Engineer: The target is an SRPBCC domain-containing protein from Kineosporia, possibly just one domain of it.

Target sequence: MSGVRHHTFTVSRELDAPPETVFRVFAEDELRRIWFKLPGRGAQYSFDFRIGGEEHHESTFTQLDGPDEHVVNRGHWIDIVPQRRMVQHYGTAISGVRMWTALLTVELYELPEGNGTLLDWTEQVAFLNYRGDGGIDLQHLRGATGLRLNGLAKAVAAS

Starting minibinder: NEEQIEEIEKQLDKVERVLEKLANYDPDEDDDDGELQQLIWQLNFNLVDLVHLIEKYERDRERER

Computed backbone of the complex, before any changes:
Amino acid sequence: MSGVRHHTFTVSRELDAPPETVFRVFAEDELRRIWFKLPGRGAQYSFDFRIGGEEHHESTFTQLDGPDEHVVNRGHWIDIVPQRRMVQHYGTAISGVRMWTALLTVELYELPEGNGTLLDWTEQVAFLNYRGDGGIDLQHLRGATGLRLNGLAKAVAAS
Amino acid sequence: NEEQIEEIEKQLDKVERVLEKLANYDPDEDDDDGELQQLIWQLNFNLVDLVHLIEKYERDRERER
Repeated sequence: MSGVRHHTFTVSRELDAPPETVFRVFAEDELRRIWFKLPGRGAQYSFDFRIGGEEHHESTFTQLDGPDEHVVNRGHWIDIVPQRRMVQHYGTAISGVRMWTALLTVELYELPEGNGTLLDWTEQVAFLNYRGDGGIDLQHLRGATGLRLNGLAKAVAAS
Repeated sequence: NEEQIEEIEKQLDKVERVLEKLANYDPDEDDDDGELQQLIWQLNFNLVDLVHLIEKYERDRERER
């Protein structure tokens, strides 16, 4: 494959908390660190939750039968509408190879009862380096997102 | 084919090794280095790889019909 592979995916969660509570787990560094995890060990995180804020995250992932992978995630916030929407551009490199870049859009919708939130996590992804046709890379990213959102749901429930 | 089946069996072995580590994980110990979280990530990635290999095998088998 010689071209960039483009994909869009959405992972959704219904949360038993109002949008302001869900928004806080993004906005407050202490809460963000509870749920936002990269794979691996020795993780370091720098968050700057404001429009134009730059974020940097890195860790080392130990494979069962392969070399360690150094994961680096860098991005910046493009748009933040409190309790409604958060938009970030980010890129991820693995062991010095830039793998993908994406536009992340997080949307929060109040559920009818007034005490719940529907969270939609959408990524529009450009895979720059990938295996085969990029399908396995997409599934890895989608799976990682699901795991991260399970952590977010737990952080919200504990707030 | 035989090579694809061997790949699937090797990947299944990796999944089983992660499951063994999870079964031996002691939830009462401190998780200073995030060991549980790392095992969950390893399981997820290795399951994705296993599913991919199985799907490729099934597609190739259908072409041979």

What is the site like?

Analyst: It combines a helical stretch from target I136 to R148, strand residues T60 and F61, and loops around P39 and L64. The binder lays its second helix across it, while its first helix reaches target L64 and D65. All structures and binding effects here are inferred by computation, not observed.

Engineer: What do K14S and D49S do, one in each helix?

Analyst: Predicted binding is essentially unchanged, so neither is kept. Binder S14 only grazes target L64 and D65, where lysine packed. S49 preserves the hydrogen bond to target H140, suggesting a small polar group can suffice there.

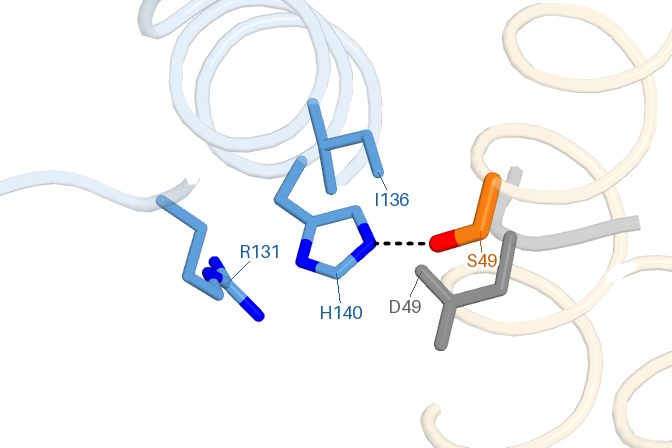
D49S near target R131, I136 and H140, with the old side chain gray, the new one orange and target residues blue. Only one of the repeated predictions is pictured each time, with dashes for its possible hydrogen bonds; a bond that most other predictions lack is treated as absent in the text.

Engineer: And Q38M with V48I, both in the second helix?

Analyst: This mutant ranks better and becomes the working design. Binder residue 38 moves from target R41 to G40, F61 and T62, while the larger I48 still rests on target Q139 and H140. Both swaps add nonpolar surface, and either could be responsible.

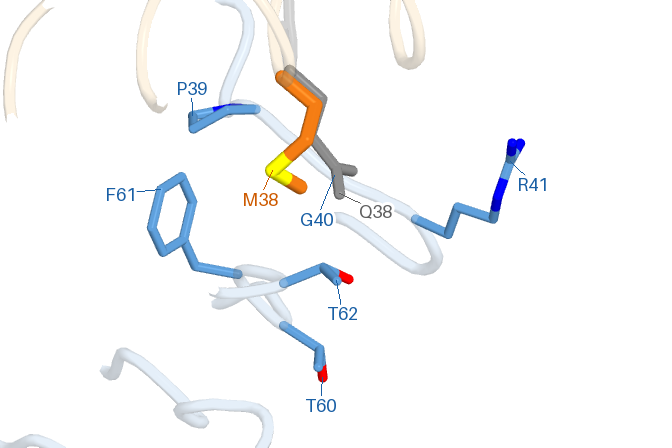
Q38M with target G40, R41, F61 and T62.

Engineer: What about F45N, midway along that helix?

Analyst: It is disfavored by the calculation and dropped. The binder's phenylalanine touches target F61, H140 and A144, but asparagine reaches only H140. In this setting, the lost packing appears to go uncompensated.

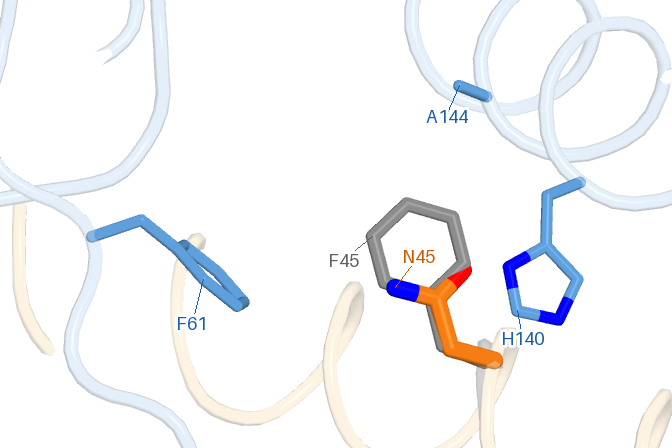
F45N with target F61, H140 and A144.

Engineer: How does D33S fare, in the binder's loop?

Analyst: It is predicted to be harmless, but isn't adopted. Aspartate forms a salt bridge with target K37, whereas serine finds no lasting partner. That charge pair seems dispensable.

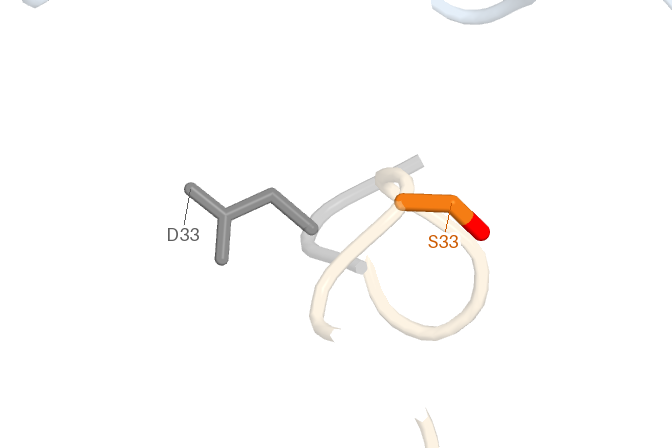
D33S, with the old binder laid onto the new pose and no target residue close enough to draw.

Engineer: What happens with M38R?

Analyst: It ranks about the same, so methionine stays. Arginine still lies against target F61 and T62 and adds a hydrogen bond to the T62 backbone, but leaves G40. Binder contacts around target L64 also shuffle, so gains and losses may cancel.

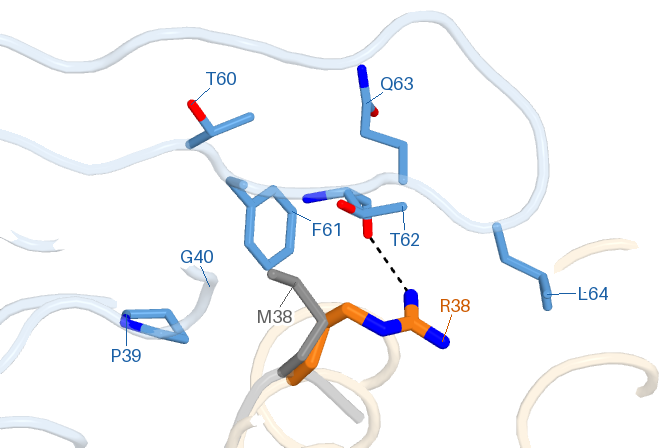
M38R with target G40, F61, T62 and L64.

Engineer: Take I40L with Q42E, in the second helix.

Analyst: The pair is computed to be unfavorable and is discarded. Binder L40 scarcely reaches target L147, which isoleucine packed against. E42 stays on target F61 but loses the hydrogen bond to the T62 backbone, plausibly because glutamate lacks glutamine's donor group. Either swap could be costly.

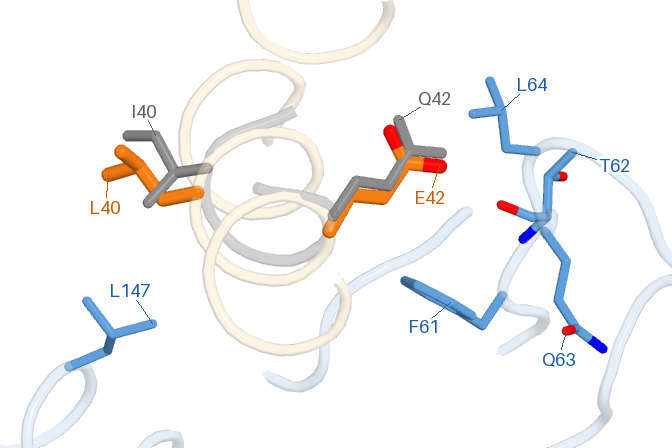
Q42E and I40L with target F61, T62 and L147.

Engineer: How about D32P in the loop, with Q37L just beyond it?

Analyst: Predicted binding is reduced, and the working design stands. Binder residue 32 has no stable target contact either way. Binder L37 still packs against target K37 and P39, but cannot make glutamine's hydrogen bond to the K37 backbone. Proline may also constrain the loop, so the cause is unresolved.

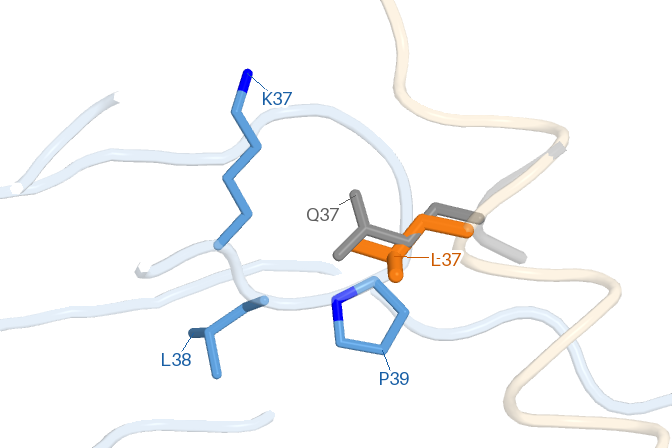
Q37L with target K37 and P39.

Engineer: Suppose Q37L comes with K21M, W41Q and N46Q.

Analyst: The calculation is about neutral, and none is retained. Binder Q41 keeps target P39, F61 and A144 but gives up tryptophan's reach to L147 and R148. Binder Q46 settles against target L64, M21 remains marginal, and G34 gains a backbone hydrogen bond with target G40. Q37L again loses its hydrogen bond, evidently a tolerable loss in this company.

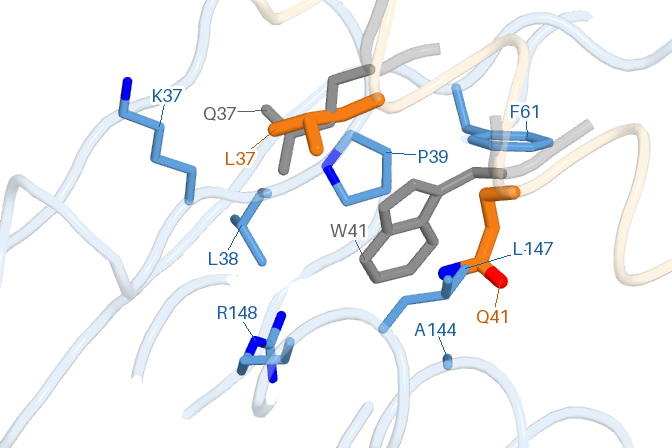
W41Q and Q37L with target K37, P39, F61, A144, L147 and R148.

Engineer: What does M38N do on its own?

Analyst: It is predicted to be helpful and joins the working design. Asparagine keeps methionine's neighbors, adds target P39, and hydrogen-bonds to the backbones of target G40 and T62 and to the T62 side chain. The backbone bond between binder G34 and target G40 appears too. A short amide seems to match these loops' polar groups better than methionine or long arginine.

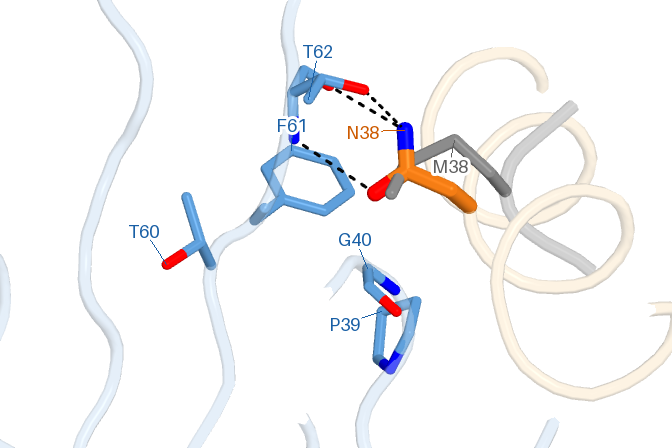
M38N with target P39, G40, F61 and T62.

Engineer: And D31E in the loop, with W41Y?

Analyst: The ranking hardly moves, so both are set aside. Binder residue 31 holds no steady contact before or after. Tyrosine covers target P39, F61, A144 and L147 as tryptophan does, missing only R148, so the smaller ring appears adequate.

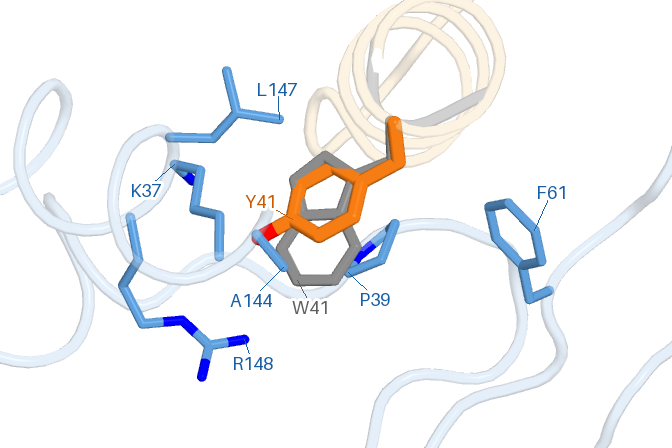
W41Y with target P39, F61, A144, L147 and R148.

Engineer: What of the neighboring swaps I48L and D49Q?

Analyst: The mutant ranks far worse and is rejected. Binder L48 keeps target H140 but loses Q139. Binder D49 has a salt bridge to target R131 and a hydrogen bond to H140; glutamine forfeits both and lies against I136. Since serine was tolerated earlier, the H140 bond may matter more than charge, though leucine's different branching could also contribute.

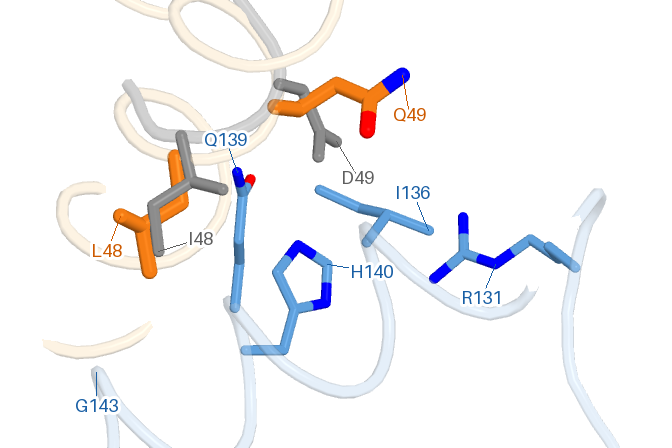
I48L and D49Q with target R131, I136, Q139 and H140.

Engineer: What about N44R and I48H, a helical turn apart?

Analyst: They are strongly disfavored by the calculation, and neither is kept. Binder R44 adds target G143 to its L147 contact, but H48 retains only Q139, losing H140. Binder D49 also loses its bridge to target R131. A polar ring may fit poorly in isoleucine's place, although arginine could share the blame.

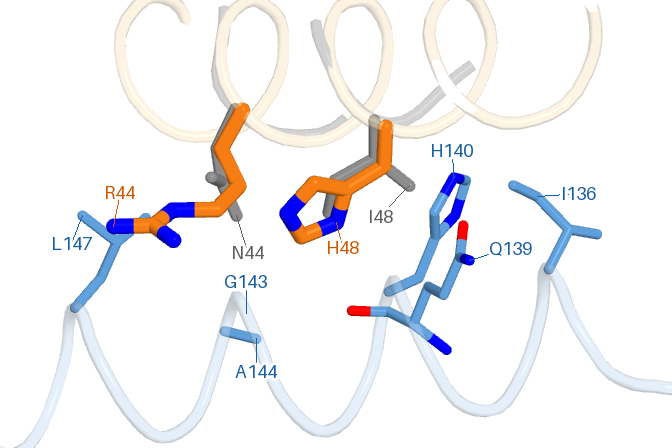
I48H and N44R with target Q139, H140, G143 and L147.

Engineer: How do F45Y and D49L come out?

Analyst: Predicted binding is sharply reduced, so the working design holds. The mutant cannot be placed reliably, leaving its contacts unknown. Leucine cannot hydrogen-bond to target H140 or pair with R131, and tyrosine's hydroxyl might crowd the space by target F61 and A144, but these are chemical guesses.

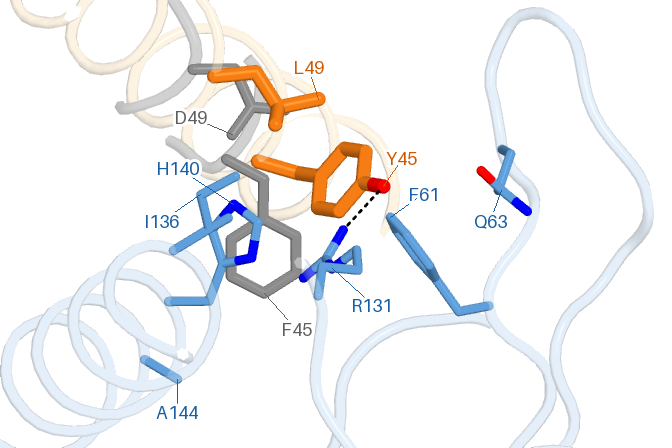
F45Y and D49L with target F61, R131, H140 and A144.

Engineer: What if W41Y is paired with Q42L?

Analyst: The pair is computed to be favorable and is carried forward. Tyrosine again loses only target R148. Binder L42 packs on target F61 and Q63, giving up glutamine's hydrogen bonds to the T62 and L64 backbones, while binder N38 loses its P39 contact and its bond to the T62 side chain. Nonpolar packing beside F61 may outweigh those losses. The earlier neutral tyrosine mutant points toward leucine, without isolating it.

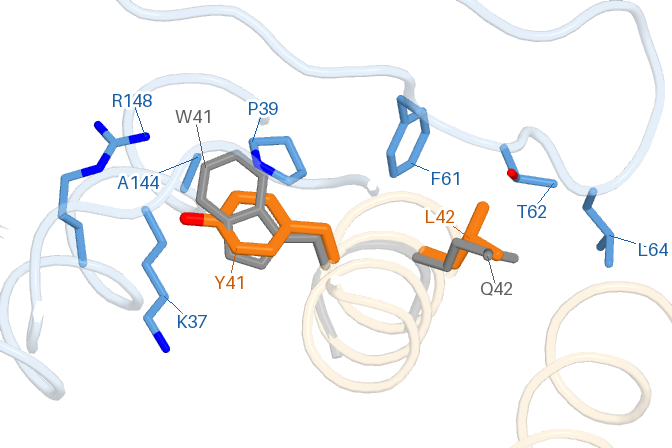
W41Y and Q42L with target P39, F61, T62, L64 and R148.

Engineer: And Y41A with L42E at those same positions?

Analyst: That is predicted to be harmful, so tyrosine and leucine remain. Alanine touches only target P39, abandoning F61, A144 and L147. Glutamate keeps leucine's neighbors and adds a hydrogen bond to the target L64 backbone. Lost nonpolar coverage, a charge beside F61, or both could explain it.

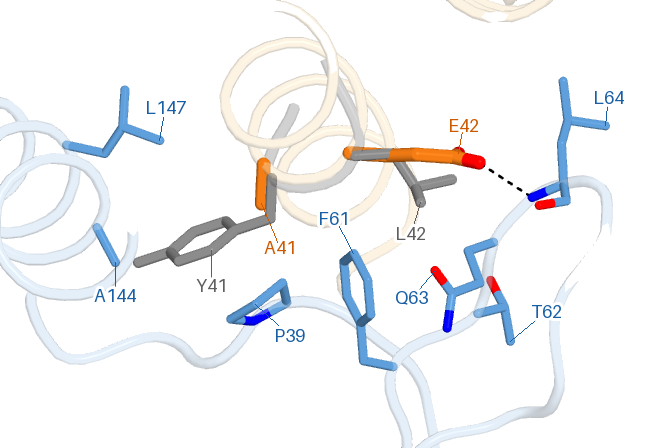
Y41A and L42E with target P39, F61, L64, A144 and L147.

Engineer: How does F45N fare alongside D33E?

Analyst: Predicted binding is roughly unchanged, and neither is taken up. Binder N45 again loses target F61 and A144, though its backbone now hydrogen-bonds to H140. Binder E33 forms a salt bridge with target K37, where aspartate only brushed G40 and R41. These gains, or the changed neighbors at binder 38, 41 and 42, may offset the missing ring.

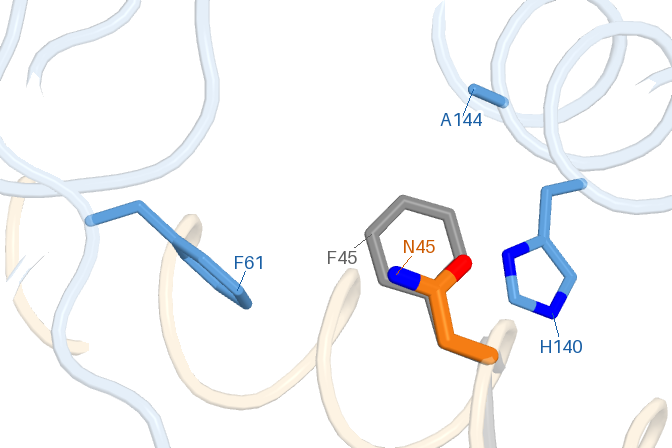
F45N with target F61, H140 and A144.

Engineer: And F45N with K21A, D31E and N46R?

Analyst: This mutant is favored by the calculation, and all its swaps enter the working design. Binder R46 hydrogen-bonds to target Q63 and forms a salt bridge with D65, where asparagine only skimmed L64. Binder R17 trades its own D65 bridge for a bond to the L64 backbone. A21 largely withdraws from target L64, E31 has no steady partner, and N45 touches only H140. Arginine's reach and charge are a plausible explanation, but no swap is tested alone here.

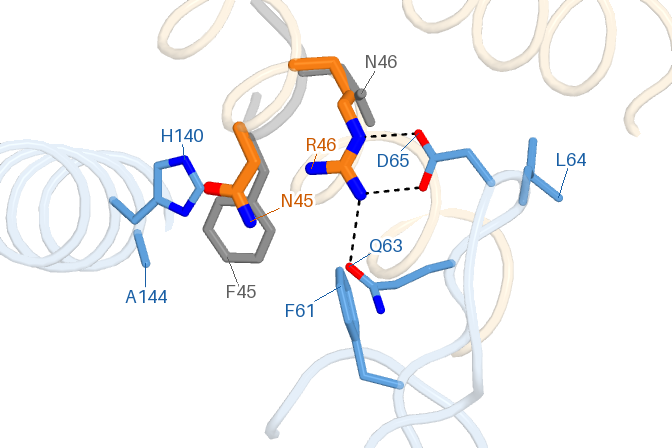
F45N and N46R with target F61, Q63, D65 and H140.

Engineer: Which design is best overall?

Analyst: That last mutant, which ranks far better than the start and has a confidently predicted interface. It carries K21A, D31E, Q38N, W41Y, Q42L, F45N, N46R and V48I.

Final sequence: NEEQIEEIEKQLDKVERVLEALANYDPDEDEDDGELQNLIYLLNNRLIDLVHLIEKYERDRERER

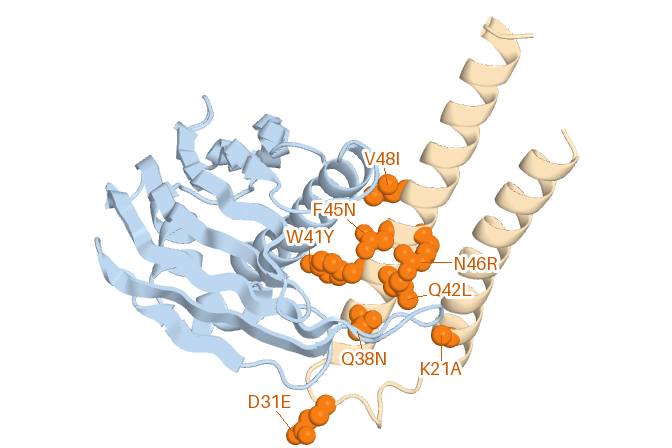
The final complex, with the target pale blue, the binder pale orange and side chains that differ from the start as orange spheres.

Engineer: So what does this target want from a binder?

Analyst: The predictions favor an interface carried by the binder's second helix. They favor a short amide at 38 for the backbone of target T62, a sizable side chain such as tyrosine at 41 over P39, F61, A144 and L147, and leucine at 42 beside F61. They also favor arginine at 46 facing target D65, isoleucine at 40 and 48 against the target helix, and a small hydrogen-bonding residue at 49 for H140. Binder 45 accepts asparagine in some settings only.

They disfavor mutants with alanine at 41, glutamate at 42 and, most strongly, leucine or histidine at 48 or glutamine or leucine at 49. Each of those comes paired with another swap, so the individual warnings remain inferences.